The target is a bacterial regulatory protein of the TetR family, from Planctomycetota; the sequence may cover only one domain. Proteins of this family typically bind DNA and repress transcription. Everything here, structures and binding outcomes alike, is computed, not measured.

Target sequence: MARPRTISDELILETARECFFEHGPSVSTDLIAEQLGVSPQALFKRFNNKQELMLAAVAPTGQASWIPLVEAGPDDRSLDEQLTEILQVLADFFVDISRRMSVLRWSGLDPKKLLDRFDEPPPLVDIRVLAGWLSRAADKGLIRPVDFRATAVMMLTSMHGPAMLTDMLGQHPTGHSRDEYVALMVDVLLQGMVPRD

The site combines helical residues (F20, F21, E22, H23, L31, S102, V103, R105, W106, P111, M164, L165, D167, M168 and L169) with loop residues (G24, P25, S26, V27, S107, G108 and G170). It is largely hydrophobic, with W106 prominent, but it also carries charge: acidic E22 and D167, basic R105.

The binder is an 85-residue minibinder.

Starting binder sequence: MKVKAELTTKEFLRLLKMLDYYFGGNALVKAIVENEDGSEEVHDYILNQENAGKITNLLNVDQDVKSEVEVEGDKARLEFRVKAK

This is the structural model for those sequences.
Amino acid sequence: MARPRTISDELILETARECFFEHGPSVSTDLIAEQLGVSPQALFKRFNNKQELMLAAVAPTGQASWIPLVEAGPDDRSLDEQLTEILQVLADFFVDISRRMSVLRWSGLDPKKLLDRFDEPPPLVDIRVLAGWLSRAADKGLIRPVDFRATAVMMLTSMHGPAMLTDMLGQHPTGHSRDEYVALMVDVLLQGMVPRD
Amino acid sequence: MKVKAELTTKEFLRLLKMLDYYFGGNALVKAIVENEDGSEEVHDYILNQENAGKITNLLNVDQDVKSEVEVEGDKARLEFRVKAK
Repeated sequence: MARPRTISDELILETARECFFEHGPSVSTDLIAEQLGVSPQALFKRFNNKQELMLAAVAPTGQASWIPLVEAGPDDRSLDEQLTEILQVLADFFVDISRRMSVLRWSGLDPKKLLDRFDEPPPLVDIRVLAGWLSRAADKGLIRPVDFRATAVMMLTSMHGPAMLTDMLGQHPTGHSRDEYVALMVDVLLQGMVPRD
Repeated sequence: MKVKAELTTKEFLRLLKMLDYYFGGNALVKAIVENEDGSEEVHDYILNQENAGKITNLLNVDQDVKSEVEVEGDKARLEFRVKAK
């Protein structure tokens, strides 16, 4: 008996997304249907065509999950714990976004369908939110006064750049794991770039 | 400098991403599509947003892609061969 007679949209989208990430935008909808255990006709009954399936599966949805975390802080933990957590969630977010945008970039999707999802350019939102955290951290004495927007840009790009390069190269450009790279960047933020001896 | 390779679709997509990043509109792509009767169709593209989907729509995830990349200064040329779907 066919298992997925009433397959949820969530399972369809998750499976499709994994296929697009693994095989790129050229993956056939027949392969996606096979992974789901449904006919291609059943899949297209739920999603009108491949581009609509891909948009639903791959396009960014809603507010980025790291934003509420950063807006709620800083808290009473040490600076190194809080920076580590922020950079870890940013690293994961940018890996996910880089993979999604890569699929959409190379898919033939009309870019207008993607751009209409945003009221404000996402990088400007990201900078404002993270600069806000840094400003509140300075108010609490967790950090010394710094240029908050410049520091936010540095933190964001330090996570976004390697994610984008990993998507292009198939591996992290530094050879480090996510956690190793985050720890190195936290150390730079905490101690600065001037040698201590 | 000229580099030849037989790439999986996944590796070929990475090559396209690298060329797009480093060369943008200065990368030219020649796609050679072999039909069942042995005839060939040649498609020439500038590597850009408008053409990205046209290039990838020629790919089949089960086929290796014969590729040749030539880089000269700020320009790149990519030639690749696939069988028609």

In the starting model, binder helix 1 supplies K10, which pairs with target E22; R14, which lies against M168, L169 and G170; L16, which covers W106; K17, which pairs with D167; and D20, which pairs with R105. Helix 2 adds Q49, A52 and T56 around R105 and W106. The starting design is the first current lead, and each candidate changes the lead of its moment.

## Candidate 1: G53D

Glycine 53, on binder helix 2, becomes aspartate. The candidate is predicted to bind worse, so the starting design stays the current lead. G53 has only slight contact with target W106, S107 and G108. With D53 the model gives no placement firm enough to read, so the contacts don't explain the result. One possible reason is that a charged side chain fits poorly where there was none.

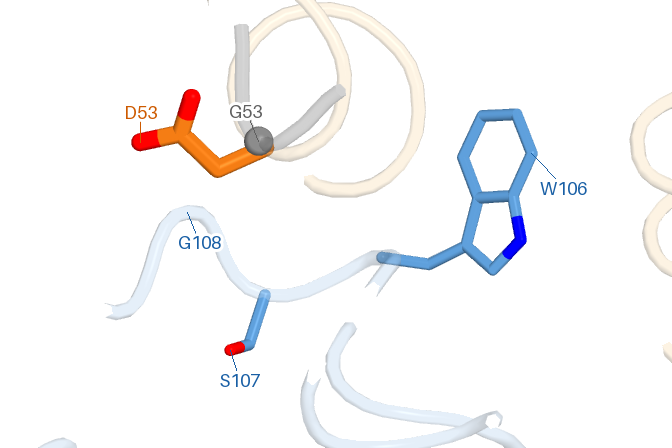
Close-up of G53D, with the old side chain in gray, the new one in orange and target residues W106, S107 and G108 in blue. These views use one predicted model apiece and draw its polar contacts as dashes; only those that persist from model to model count as bonds in the text.

## Candidate 2: L13W

Leucine 13, on binder helix 1, becomes tryptophan. This is a better predicted binder, and W13 is carried forward in the new current lead. L13 only grazes target H23, G24 and P25. W13 packs against all three and also reaches S102, V103 and W106, while binder Q49 loses its packing on P111. The likely reason is size: a large aromatic side chain buries more of this mostly nonpolar patch.

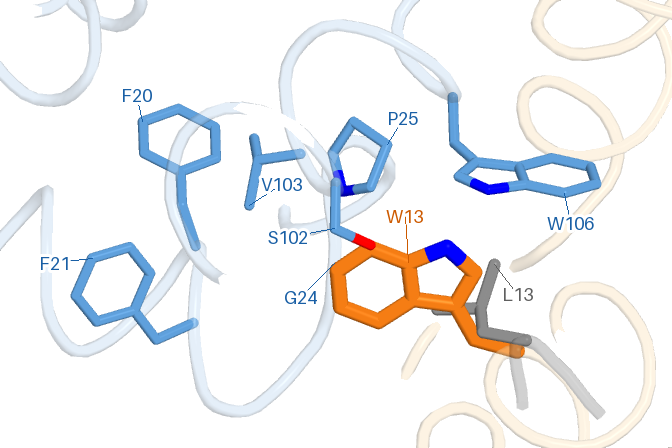
Close-up of L13W beside target residues F20, F21, G24, P25, S102, V103 and W106.

## Candidate 3: H43Y + A52R

Two changes come together: histidine 43, on a binder strand, becomes tyrosine, and alanine 52, on helix 2, becomes arginine. The pair is predicted to bind better, and both changes join the current lead. Position 43 has no steady target contact before or after. A52 packs on W106; R52 keeps that contact and adds R105, despite the like charges sitting close together. Binder Q49 gives up its hydrogen bond to R105. The longer side chain at 52 probably helps by covering more surface, but the two changes are never separated.

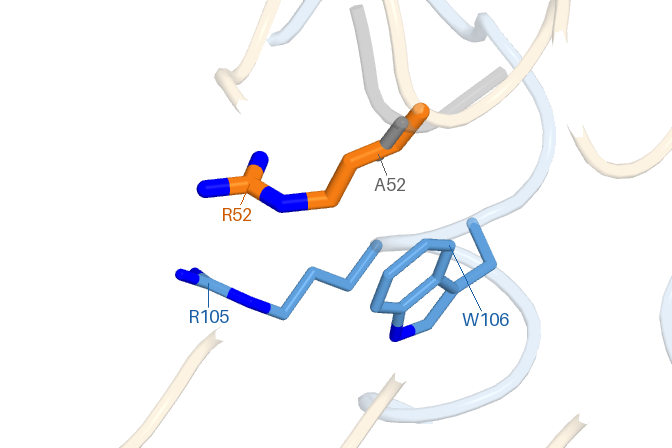
Close-up of A52R beside target residues R105 and W106.

## Candidate 4: D20F

Aspartate 20, on binder helix 1, becomes phenylalanine. The result is a poorer predicted binder, and the current lead keeps D20. D20 forms a salt bridge with target R105 and also packs on W106. F20 holds on to W106 but cannot pair with R105, and binder R52 no longer sits close to R105 either. The loss of the negative charge opposite R105 is the likely cost.

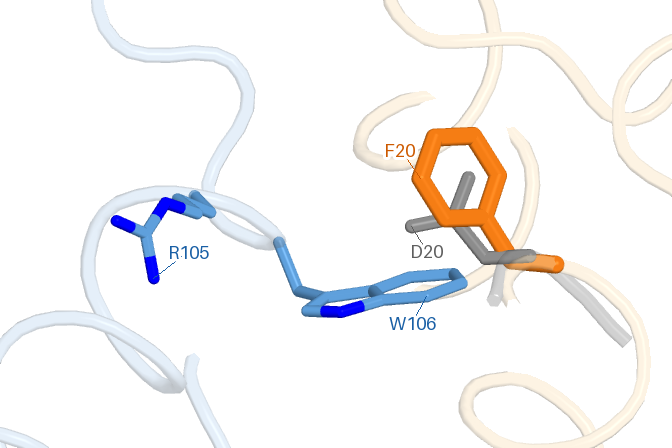
Close-up of D20F beside target residues R105 and W106.

## Candidate 5: D20L

The same aspartate now becomes leucine. This candidate is predicted to bind far worse, and D20 stays in the current lead. As with phenylalanine, L20 still packs on W106 while the salt bridge to R105 disappears. Nearby, contact with target L169 passes from binder M18 to R14. Again the missing charge is the probable reason; why leucine fares worse than phenylalanine is not clear from the contacts.

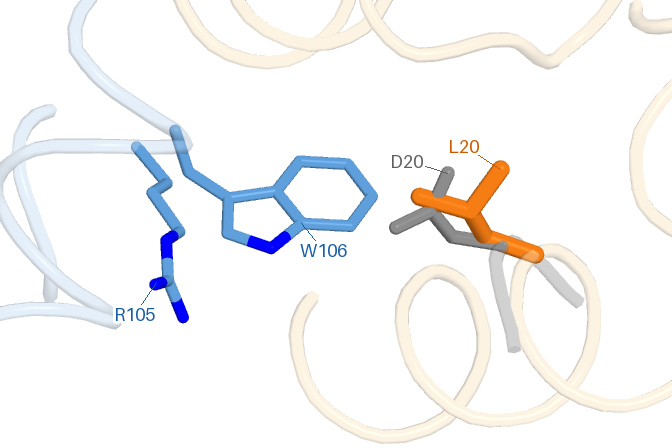
Close-up of D20L beside target residues R105 and W106.

## Candidate 6: L16F + Q49M

Leucine 16, on helix 1, becomes phenylalanine, and glutamine 49, on helix 2, becomes methionine. Together they make a far poorer predicted binder, and neither is kept. In the current lead, L16 packs on W106 and Q49 has a faint contact with P111. The new model is too uncertain to show where F16 and M49 go. A bulkier ring at 16 may not fit against W106, but the pair cannot be untangled.

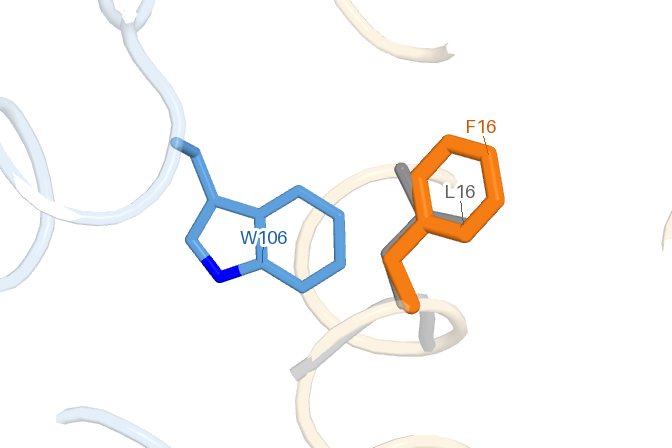
Close-up of L16F beside target residue W106.

## Candidate 7: L16Q + G53R + T56N

Helix 1 takes glutamine at 16, while helix 2 takes arginine at 53 and asparagine at 56. The trio is predicted to bind far worse, and the current lead is unchanged. Q16 still packs on W106, and R53 gains packing on G108. T56, however, packs on W106 and hydrogen-bonds to its backbone; N56 trades both for a hydrogen bond to S26. Binder K17 also swaps its bond to S102 for one to the backbone of D167. Lost nonpolar cover on W106 may contribute, though no single change can be blamed.

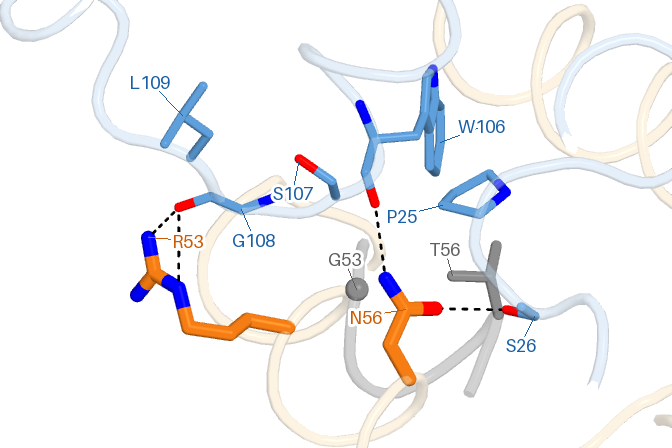
Close-up of T56N and G53R, with the old binder laid onto the new pose, beside target residues P25, S26, W106, S107, G108 and L109.

## Candidate 8: L16E + L59M

Leucine 16 becomes glutamate, and leucine 59, in a binder loop, becomes methionine. The double change is a poorer predicted binder, so both leucines remain. E16 still packs on W106, and M59 packs on S26, which L59 hardly meets. T56 and D62 of the binder also gain contacts, with P25 and S28. Against that, R14 loses G170, M18 loses L169, and K17 loses its hydrogen bond to S102 while gaining one to the backbone of D167. A charge placed against the W106 ring is a plausible penalty, but L59M is not tested apart from it.

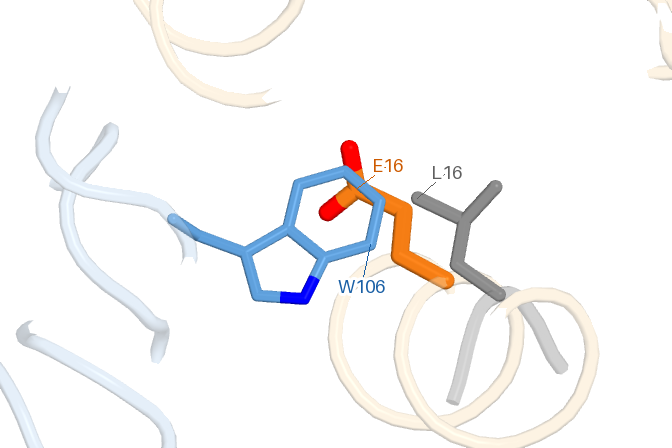
Close-up of L16E beside target residue W106.

## Candidate 9: Q49I + L59D + V61N

Glutamine 49 becomes isoleucine, and two loop residues turn more polar: leucine 59 to aspartate and valine 61 to asparagine. The combination is predicted to bind far worse and is set aside. In the current lead, V61 packs on target H23 and V27, while Q49 and L59 make only marginal contacts with P111 and S26. No dependable placement emerges for the new side chains. Asparagine in place of a nonpolar residue facing V27 may hurt, but the contributions remain mixed.

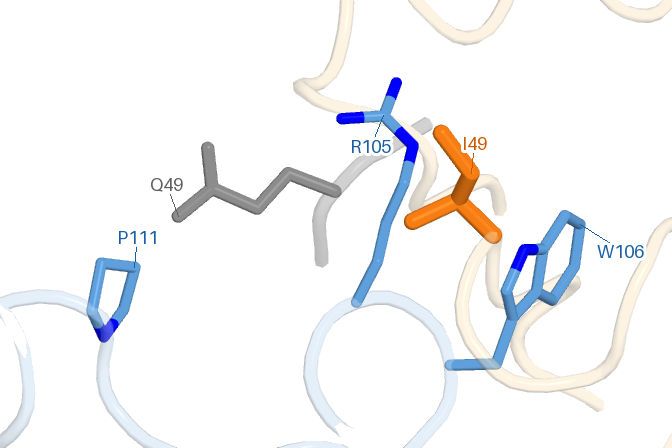
Close-up of Q49I, laid onto the earlier design's pose, beside target residues R105, W106 and P111.

## Candidate 10: R14E

Arginine 14, on binder helix 1, becomes glutamate. It is a poorer predicted binder, and R14 stays. R14 packs on target M168 and G170; E14 scarcely meets M168 and loses G170. Binder M18 also lets go of M168, and K17 exchanges its hydrogen bond to S102 for one to the backbone of D167. The shorter side chain probably covers too little of this surface.

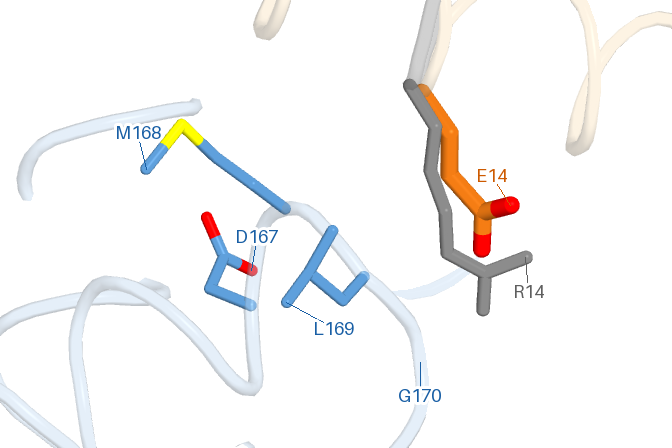
Close-up of R14E beside target residues D167, M168, L169 and G170.

## Candidate 11: G53A + T56V + D64E

On helix 2, glycine 53 becomes alanine and threonine 56 becomes valine; on a strand, aspartate 64 becomes glutamate. The trio is predicted to bind better, and all three changes enter the current lead. A53 makes the same slight contacts as G53, and position 64 has no steady contact in either version. V56 keeps its packing on W106, losing the hydrogen bond to that residue's backbone but gaining one from its own backbone to S26. A nonpolar side chain plausibly suits W106, though the credit cannot be divided.

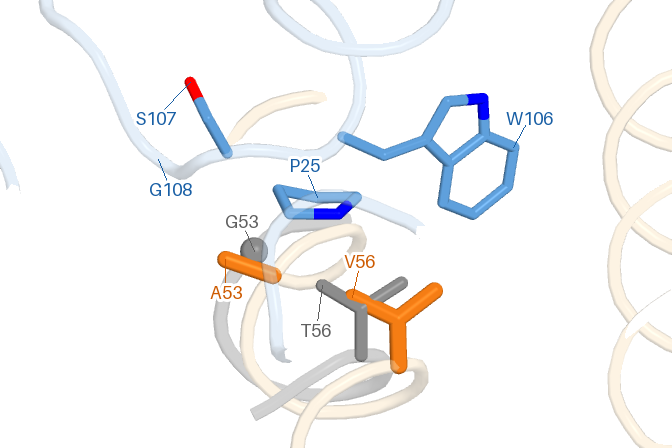
Close-up of T56V and G53A beside target residues P25, W106, S107 and G108.

## Candidate 12: K17F + R52I + A53Q

Lysine 17, on helix 1, becomes phenylalanine; on helix 2, arginine 52 becomes isoleucine and alanine 53 becomes glutamine. This is a far poorer predicted binder, and none of the changes is retained. In the current lead, K17 pairs with D167 and hydrogen-bonds to S102, while R52 packs on R105 and W106 and hydrogen-bonds to the backbone of R105. The new model is too unsure to read. Removing the positive charge that answers D167 is a likely problem, but only one of three possible ones.

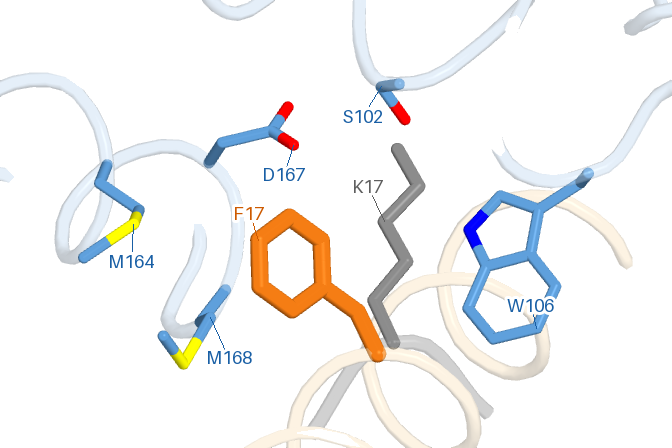
Close-up of K17F beside target residues S102, W106, M164, D167 and M168.

## Candidate 13: R52F

Arginine 52 alone becomes phenylalanine. The candidate is predicted to bind worse, and R52 holds its place. F52 still packs on R105 and W106, but the hydrogen bond to the backbone of R105 is gone. Binder Q49 also loses P111, and V56 trades its backbone hydrogen bond to S26 for packing on P25. The likely reason is that phenylalanine's nonpolar side chain cannot replace arginine's hydrogen bond.

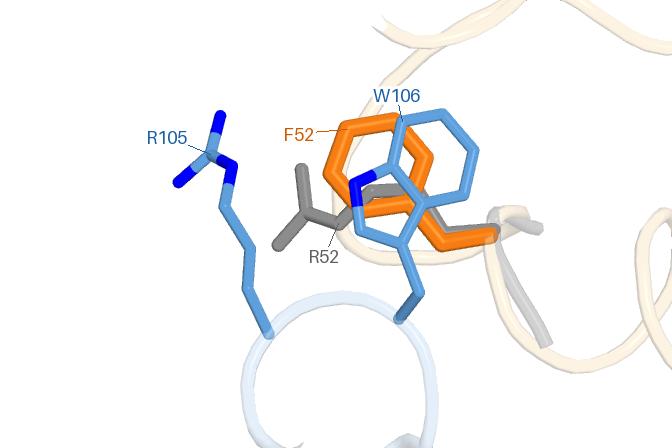
Close-up of R52F beside target residues R105 and W106.

## Candidate 14: D20E + Y22K + Q49H

Aspartate 20 becomes glutamate, tyrosine 22 becomes lysine and glutamine 49 becomes histidine. Together they give a poorer predicted binder, and the current lead stands. E20 keeps the negative charge, yet the model shows no salt bridge to R105 and only light contact with W106. K22 and H49 have no steady target contact, so Q49's packing on P111 is lost. The extra length of glutamate may disturb the pairing at 20, but the other changes could matter too.

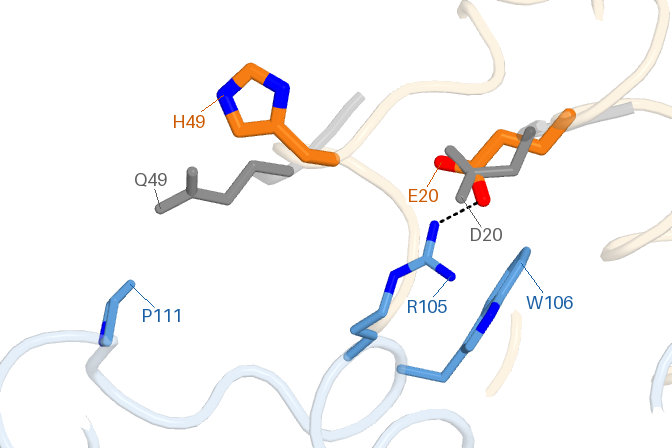
Close-up of D20E and Q49H beside target residues R105, W106 and P111.

## Candidate 15: K10R + R52W + V56L

Lysine 10, on helix 1, becomes arginine; on helix 2, arginine 52 becomes tryptophan and valine 56 becomes leucine. The trio is predicted to bind far worse, and the current lead is kept. R10 barely reaches E22, without K10's salt bridge. W52 packs on R105 and W106 but lacks R52's hydrogen bond, and L56 packs on P25 and W106. The unchanged D20 also loses its salt bridge with R105. Weaker charge pairing is the probable cause, with no one change singled out.

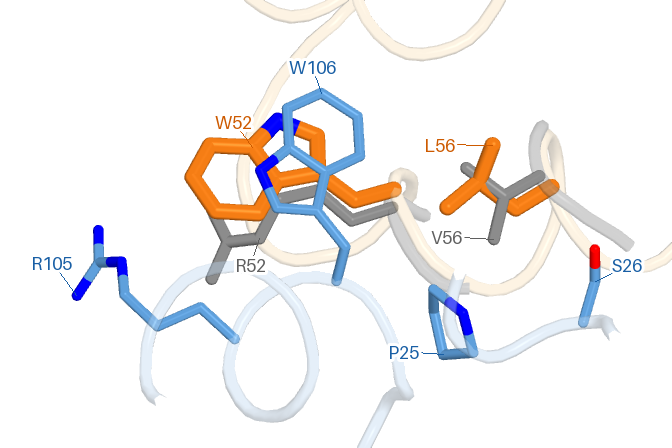
Close-up of V56L and R52W beside target residues P25, S26, R105 and W106.

## The final design

The best design is the lead set by candidate 11. It carries L13W, H43Y, A52R, G53A, T56V and D64E, and is predicted to bind far better than the starting design.

Final binder sequence: MKVKAELTTKEFWRLLKMLDYYFGGNALVKAIVENEDGSEEVYDYILNQENRAKIVNLLNVDQEVKSEVEVEGDKARLEFRVKAK

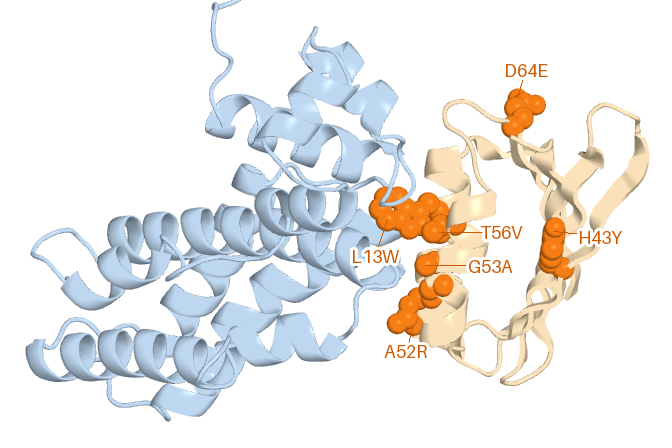
The whole final complex, with the target in pale blue, the binder in pale orange and the side chains that differ from the start as orange spheres.

## What this target wants from a binder

The predictions favor a binder whose helix 1 carries most of the interface. Position 13 wants a large aromatic: tryptophan is the clearest single gain. Position 20 wants aspartate opposite R105, since phenylalanine and leucine each fail alone; glutamate also falls short, but in company. Position 14 favors arginine over glutamate. Lysines at 10 and 17 suit E22 and D167, and leucine at 16 suits W106, though their replacements are tested only in combinations.

On helix 2, arginine at 52 is favored over phenylalanine, apparently for its hydrogen bond as well as its packing. Position 56 appears to want a compact nonpolar side chain such as valine, and position 53 a very small one; aspartate there does worse even alone. Nonpolar V61 is worth keeping, with less certainty.

What to avoid is trading a matched charge for mere hydrophobic bulk, or putting polar groups against W106 where a nonpolar side chain already packs.